The target is a histidine phosphatase superfamily protein (Branch 1) from Flavobacteriaceae.

Target sequence: MLRHLIILCIACFSINVMSQIQNTDNITTYYFIRHAEKDRSNPSEKNPHLTAVGHQRAADWNDILQHITFDAVYATDYHRTKETAQPVAEKNNLQLTIYNTKAYYNEAFKLATQGKTVLVVGHSNTTPEFVNAVIGRNKYGPIDDANNGNLYIVTISDAFTNATLLTIN

Starting nanobody, numbered sequentially along the chain: QVKLEESGGGLVQAGRSLRLSCAASEHLSSFKGMGWFRQAPGKERESVAVIFIGSGYTSYADSVKGRFTISRDNAKKTLYLQMNSLKPEDTAVYYCAARRRFFAGFDSWGQGTQVTVSS

Predicted complex (target, then binder):
């Protein structure tokens, strides 16, 4: 009787310890980029597509990020952002998830992406704002209009949030 | 300097197939991208098919989608273009090209091979 009770208590304690260990390994990783080069030939076009150079950059992002397994790929509802995101999404067998810049880092987004590795494609002003919202401080300013090479890497755990900015040209 | 040498061009009847080869003087992994371009008489050179060496991702001109296939054999240091259901409009000099850096243009070019499609 006593030995079986002790064995049962040890087994229950072991289950609880394993659950605690798994919870502390719940890491969210965001990769943020601006859309690639857009067609500027018509200044009144509000939703331009990528140029040929832009499509090459989108596919080059896929090669640069090839060793990352993404769980989700987010883009705003514009041709240029969706087209930039598409090569990575295709490689990972993912459909694009559309997000709105007016409500980007909300509770629904946080819950949907928790513990996942996610690519987020946005714009020169809203992408650094999204990164700042994730890290909880105003660290990054708008991206220069000629710069399509910034990569923001944000890692989140219960213990810390870290952000790294690379420029690839 | 890398050398790119095209072969497999020639005269072919419409509706038939041709396979172009591009032999490279070094391993294909030294490039970030490779591709086939073509230039018809009196026209600008245009992209036909591109392969991104790292991922194997491919991209095609709309005019050749579903008919042409780009591929590679790393052991033979060779890039291929399989051209099916050929049309007279495909008549051009075909060039193999390569680029060494991300986000950069193609900077290595072959001398080209003529493809002529008769109606």
């Amino acid at each position: 009787m006593l030995r079986h009770l002790i064995i049962l208590c040890i087994a229950c304690f072991s289950i609880n310890v394993m659950s605690q260990i798994q919870n502390t390994d719940n890491i969210t990783t965001y990769y943020f980029i601006r859309h690639a080069e857009k067609d500027r030939s018509n200044p009144s076009e509000k939703n331009p597509h990528l140029t040929a150079v832009g499509h090459q950059r989108a596919a080059d992002w896929n090669d640069i990020l090839q060793h990352i397994t993404f769980d989700a790929v987010y883009a705003t509802d514009y041709h240029r952002t969706k087209e930039t995101a598409q090569p990575v999404a295709e490689k990972n067998n993912l459909q694009l998830t559309i997000y709105n810049t007016k409500a980007y880092y909300n509770e629904a987004f946080k819950l949907a992406t928790q513990g996942k590795t996610v690519l987020v494609v946005g714009h020169s002003n809203t992408t650094p704002e999204f990164v700042n919202a994730v890290i909880g401080r105003n660290k990054y300013g708008p991206i220069d209009d000629a710069n399509n090479g910034n990569l923001y890497i944000v890692t989140i755990s219960d213990a810390f949030t870290n952000a790294t900015l690379l420029t690839i040209n | 300097q890398v050398k790119l040498e095209e072969s497999g061009g020639g005269l072919v009847q419409a509706g038939r197939s041709l396979r172009l080869s591009c032999a490279a003087s070094e391993h294909l992994s030294s490039f970030k991208g490779m591709g086939w371009f073509r230039q018809a008489p009196g026209k600008e050179r245009e992209s036909v098919a591109v392969i991104f060496i790292g991922s194997g991702y491919t991209s095609y001109a709309d005019s050749v989608k579903g008919r042409f296939t780009i591929s590679r054999d790393n052991a033979k240091k060779t890039l291929y273009l399989q051209m099916n259901s050929l049309k007279p409009e495909d008549t051009a000099v075909y060039y193999c090209a390569a680029r060494r850096r991300f986000f950069a243009g193609f900077d290595s070019w072959g001398q080209g091979t003529q493809v002529t499609v008769s109606s």

All structures and binding outcomes here are computed predictions, and none has been checked by experiment.

What does Phe52Val do to the binder's CDR2, where the phenylalanine rests against Gln56, Ala59 and Asp60 of a target helix?

It is predicted to weaken binding greatly, so the starting design remains the parent, the best design so far. The candidate has no reliably modelled pose. Valine probably cannot cover the surface the ring did, and it offers no polar group in exchange.

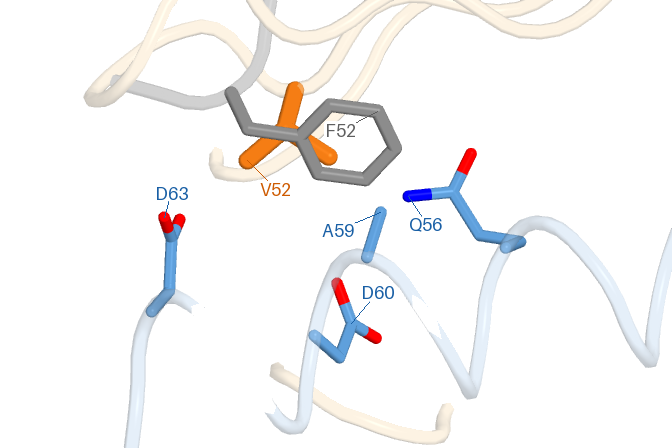
Phe52Val, with the old side chain gray, the new one orange, and target Gln56, Ala59, Asp60 and Asp63 blue. These views use one predicted model apiece and draw its polar contacts as dashes; some don't hold up in repeat predictions, and the text doesn't count them.

How does Phe52Leu/Phe102Ile fare, replacing that same ring and one in CDR3 that lies against target Asp60, Asp63 and Ile64?

This is a much poorer predicted binder and is set aside. Ile102 keeps the old partners, but Leu52 reaches only Gln56, and the nanobody shifts. Binder Lys32 forms a salt bridge with target Asp63, and binder Phe37 and Ser47 meet target Val53. These gains apparently cannot repay the loss of the hydrogen bonds from binder Gly54 and Ser55 to Asp63.

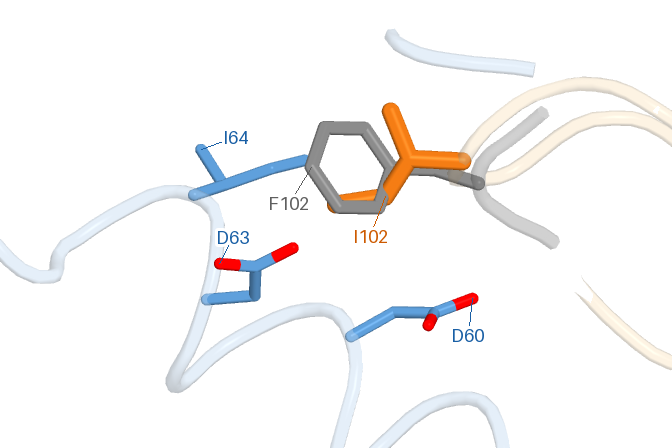
Phe102Ile beside target Asp60, Asp63 and Ile64.

What about Ser55Thr/Phe102Tyr, which alters that CDR3 ring and a serine whose backbone and side chain both hydrogen-bond to target Asp63?

Predicted binding is stronger, and this candidate becomes the parent. Thr55 keeps both bonds and adds packing against target Asn62, Asp63 and Lys91, while Tyr102 retains the ring's contacts. Threonine's extra methyl group may improve the fit, though the two replacements cannot be credited separately.

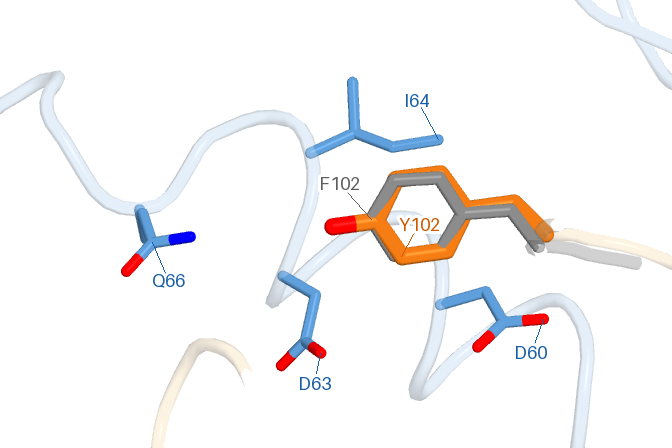
Phe102Tyr with target Asp60, Asp63, Ile64 and Gln66.

Does Gly56Asn matter, at a CDR2 position with no lasting contact with the target?

It is expected to reduce affinity and is dropped. Asn56 finds no steady partner either, so contacts do not explain the result. The loop may need a backbone shape that glycine adopts more easily.

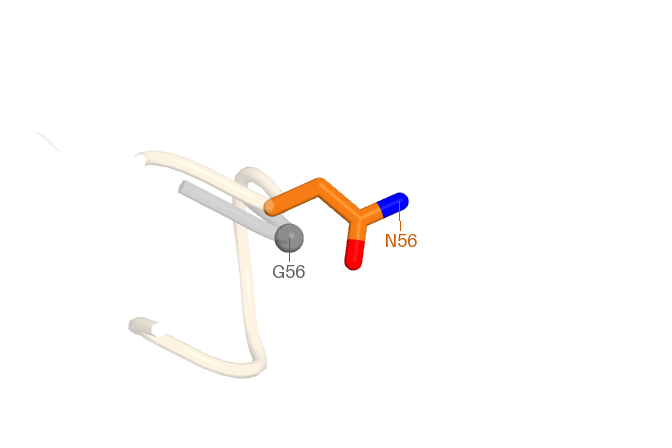
Gly56Asn, with no target residue near enough to draw.

What follows from Tyr102Asn/Phe103Tyr, where the tyrosine touches target Asp60, Asp63 and Ile64, and the phenylalanine sits among target Arg57, Asp60, Trp61, Ile64, Ile168 and Asn169, its backbone hydrogen-bonded to Asp60?

Predicted binding is far weaker, and the parent stays. No dependable pose emerges. Asn102 gives up a broad ring, and the hydroxyl of Tyr103 may be hard to bury in a partly hydrophobic pocket. Either could be responsible.

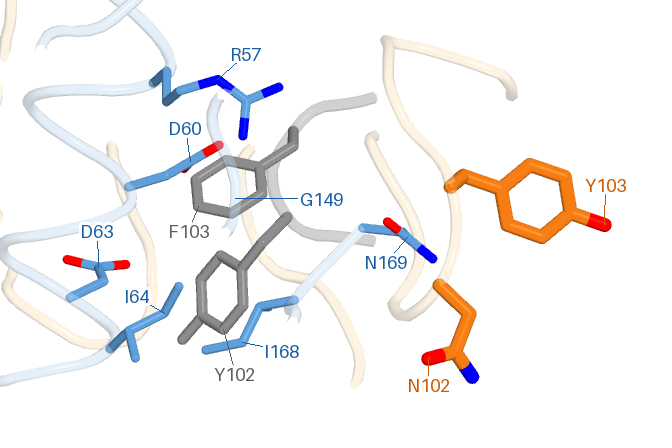
Tyr102Asn/Phe103Tyr laid onto the parent's pose, with target Arg57, Asp60, Asp63, Ile64, Ile168 and Asn169.

How does the binder respond to Gly54Ala, at a CDR2 glycine whose backbone hydrogen-bonds to target Asp63?

A large drop in affinity is expected, so glycine is kept. Ala54 only grazes target Asp63 and Gln66. Its neighbour Thr55 loses its backbone bond to Asp63 and its packing against target Asn62 and Lys91. Even one methyl group seems enough to stop this turn from settling around the aspartate.

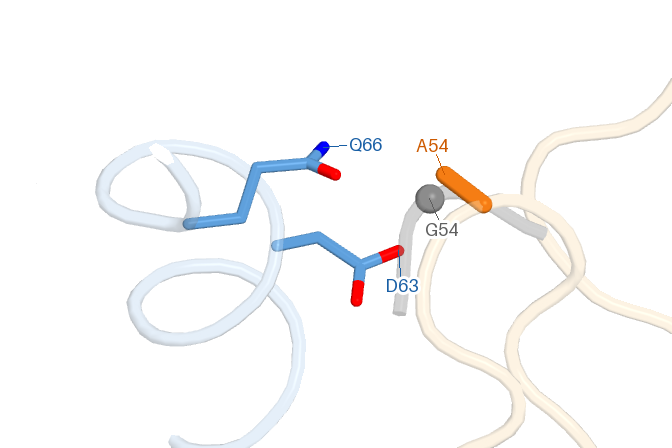
Gly54Ala near target Asp63 and Gln66.

What happens with Phe52His/Phe103Ile, which replaces the ring over target Gln56, Ala59 and Asp60 and the ring in the pocket by target Trp61, Ile64 and Ile168?

The pair is predicted to weaken binding sharply and is not carried forward. The candidate cannot be placed on the target with confidence. Isoleucine may fill the pocket less well than a flat ring, but histidine could also contribute to the loss.

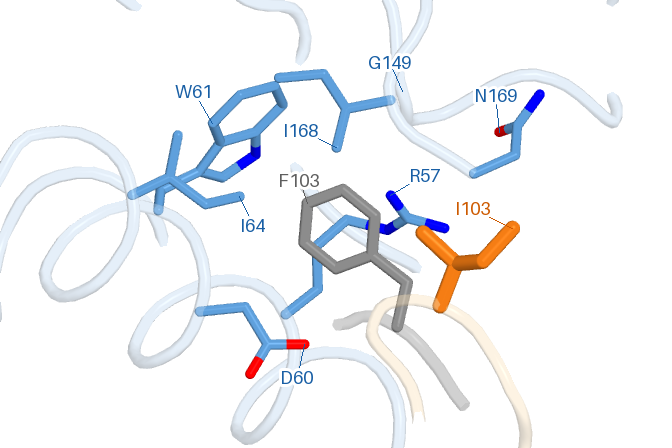
Phe103Ile among target Arg57, Asp60, Trp61, Ile64, Ile168 and Asn169.

And Phe52Tyr/Arg99Ser, changing the same CDR2 ring along with a CDR3 arginine that leans on target Gln56 and forms a salt bridge with target Asp60?

This candidate is a far poorer predicted binder, leaving the parent in place. Its pose is uncertain. Serine is short and uncharged, so losing the salt bridge is a plausible cause, although the tyrosine's own effect is unknown.

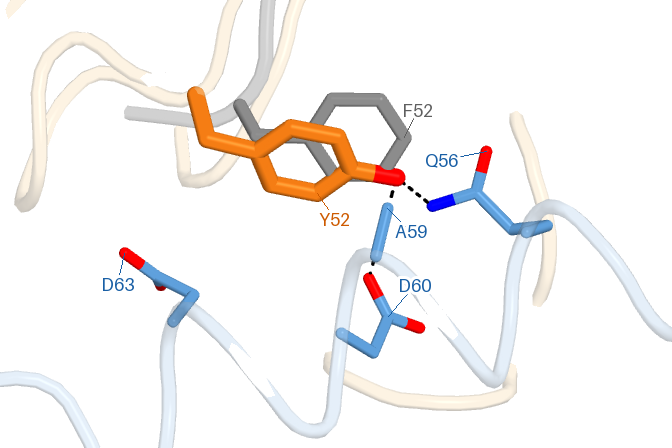
Phe52Tyr with target Gln56, Ala59, Asp60 and Asp63.

What comes of Gly54Ser/Thr55Ser, given that both old residues hydrogen-bond to target Asp63 and the threonine also touches target Asn62 and Lys91?

Predicted binding is weaker, and neither replacement is kept. Ser54 hydrogen-bonds to target Gln66 and Ser55 holds Asp63 by its side chain, but both backbone bonds and the threonine's packing disappear. Binder Phe52 trades target Gln56 for Asp63, to which binder Tyr102 also gains a hydrogen bond. The turn's original grip appears to be worth more than these new contacts.

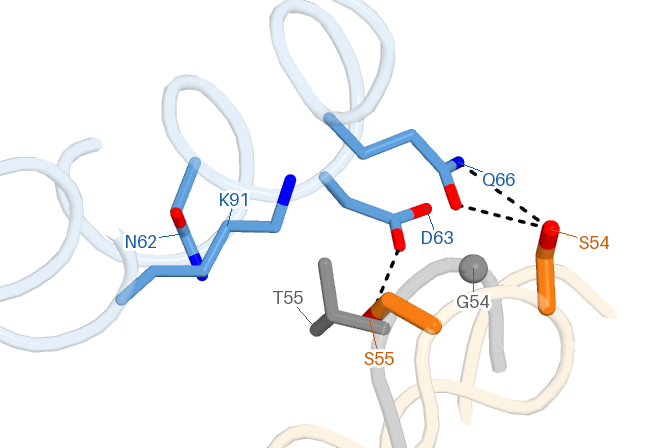
Gly54Ser/Thr55Ser beside target Asn62, Asp63, Gln66 and Lys91.

How does Arg99Asn/Ala104Thr compare, replacing the arginine paired with target Asp60 and an alanine whose backbone hydrogen-bonds to target Gln56?

It is expected to reduce affinity severely, and the parent is unchanged. There is no trustworthy pose to inspect. Asparagine cannot supply a positive charge for Asp60, which again suggests that the salt bridge matters, but the branched threonine might also disturb CDR3.

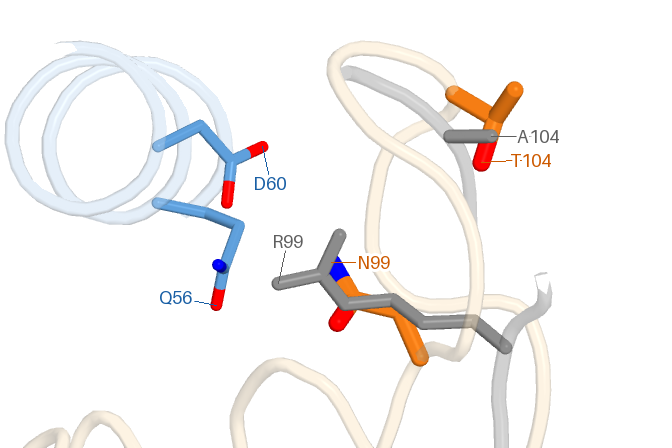
Arg99Asn/Ala104Thr with target Gln56 and Asp60.

What does Arg99Lys do on its own, at that same contact with target Gln56 and Asp60?

Predicted binding is about the same, and the parent keeps its arginine. Lys99 preserves the salt bridge but no longer lies against Gln56. Binder Ala104 loses its backbone bond to Gln56, while binder Thr55 gains a hydrogen bond to target Asn62. A positive charge on a long side chain seems to be the main requirement here.

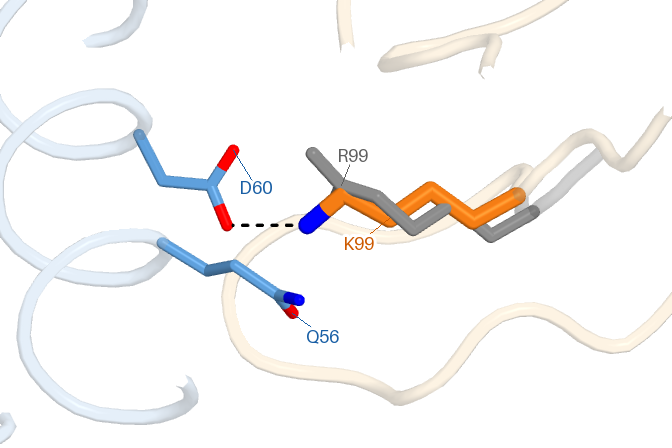
Arg99Lys next to target Gln56 and Asp60.

What is the effect of Phe106Tyr, at a CDR3 ring that only brushes target Gln56?

The replacement is expected to enhance affinity and joins the parent. Tyr106 touches Gln56 just as lightly, so the contacts offer no explanation. The hydroxyl may suit a partly exposed position or help steady the loop.

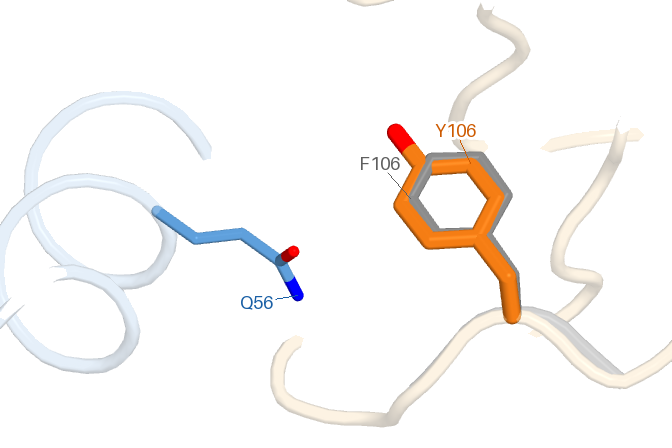
Phe106Tyr near target Gln56.

Where does Gly54Ser/Tyr106Phe lead, changing the glycine bonded to target Asp63 and the tyrosine that skims target Gln56?

It gives a much poorer predicted binder and is discarded. Phe106 still skims Gln56, while Ser54 bonds to target Gln66 in place of Asp63. Binder Thr55 loses its backbone bond to Asp63 and its contact with target Asn62. As with the earlier Ser54 candidate, binder Phe52 moves from Gln56 to Asp63 and binder Tyr102 bonds to Asp63. The disturbed turn probably adds to the cost of giving up Tyr106.

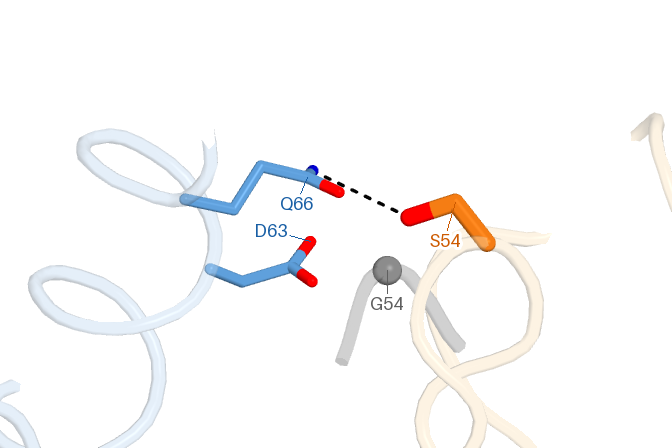
Gly54Ser with target Asp63 and Gln66.

What about Leu28Ile/Phe52Asn, which alters a CDR1 leucine with no steady target contact and the ring over target Gln56, Ala59 and Asp60?

This pair is predicted to strengthen binding and makes the new parent. Ile28 also lacks a steady contact, but Asn52 nestles against target Ala59 and Asp63 and hydrogen-bonds to both Asp60 and Asp63. Binder Tyr57 now reaches target Pro87, and binder Tyr102 hydrogen-bonds to Asp63. A small amide that donates hydrogen bonds plausibly suits this acidic patch better than a nonpolar ring, though a contribution from Ile28 cannot be excluded.

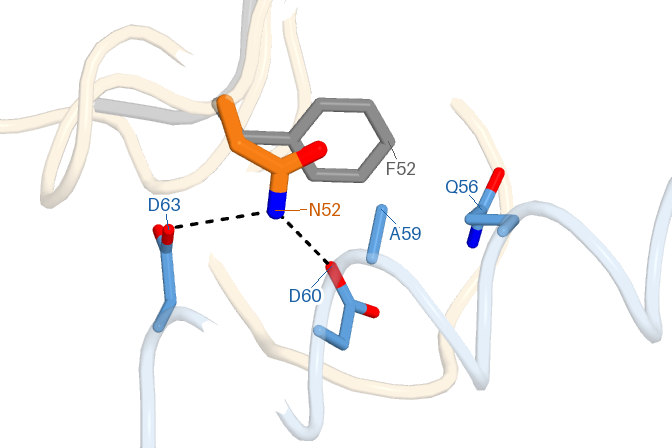
Phe52Asn beside target Gln56, Ala59, Asp60 and Asp63.

How does Asn52Ile fare, replacing the amide that touches target Ala59 and bonds to both aspartates?

Predicted binding is far weaker, so asparagine stays. Ile52 still lies against Ala59 and Asp63, but its side chain cannot hydrogen-bond. Binder Gly54 loses its backbone bond to Asp63, and binder Thr55 loses its side-chain bond there and its contact with target Lys91. As with valine, a branched nonpolar group seems ill suited to a spot beside two carboxylates.

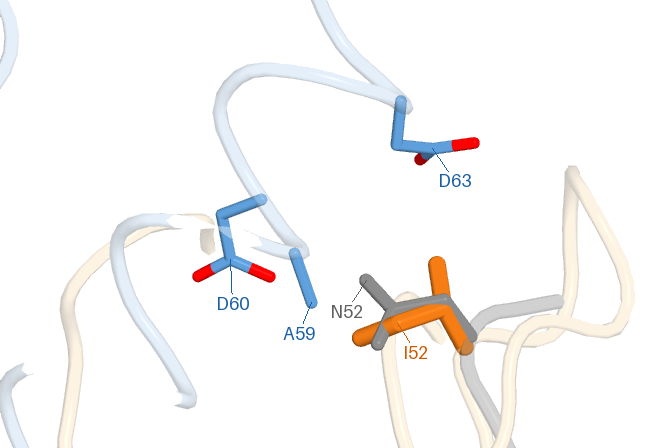
Asn52Ile with target Ala59, Asp60 and Asp63.

Which design comes out best overall?

It is the one carrying Leu28Ile/Phe52Asn/Ser55Thr/Phe102Tyr/Phe106Tyr, a far better predicted binder than the starting nanobody, with a confidently modelled interface.

Its sequence: QVKLEESGGGLVQAGRSLRLSCAASEHISSFKGMGWFRQAPGKERESVAVINIGTGYTSYADSVKGRFTISRDNAKKTLYLQMNSLKPEDTAVYYCAARRRYFAGYDSWGQGTQVTVSS

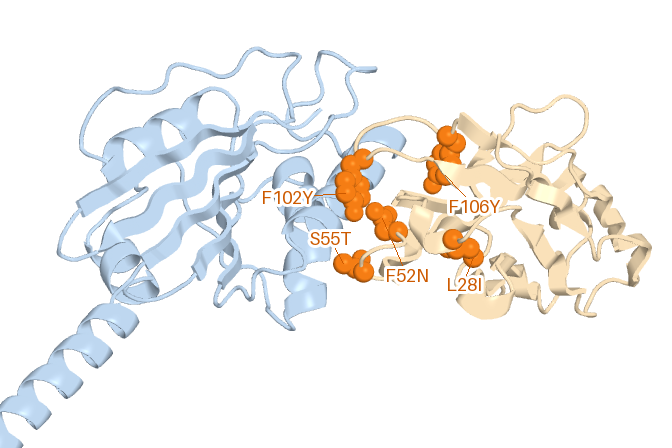
The whole final complex, with the target pale blue, the binder pale orange, and side chains that differ from the start as orange spheres.

So what does this target want from a binder?

The predictions favor a binder that surrounds target Asp60 and Asp63 with hydrogen-bond donors and a positive charge. In CDR2, that means asparagine at 52 to bridge both aspartates, glycine at 54 to bring the backbone close, and threonine at 55 to bond and pack, with glycine kept at 56. Binder Tyr57 covers target Ala59 and Pro87, though no alternative was tried.

In CDR3, they favor arginine or lysine at 99 for the salt bridge, an aromatic ring at 102 over target Ile64, and phenylalanine at 103 in the pocket by target Trp61 and Ile168. Alanine at 104 supplies a backbone bond to target Gln56, and tyrosine is preferred to phenylalanine at 106. The evidence for binder positions 55 and 102 to 104 comes only from paired replacements and is less certain.

The predictions argue against branched nonpolar residues at 52 and against adding a side chain at 54. Removing the charge at 99 or the rings at 102 and 103 also looks costly, although each was tried only alongside another replacement.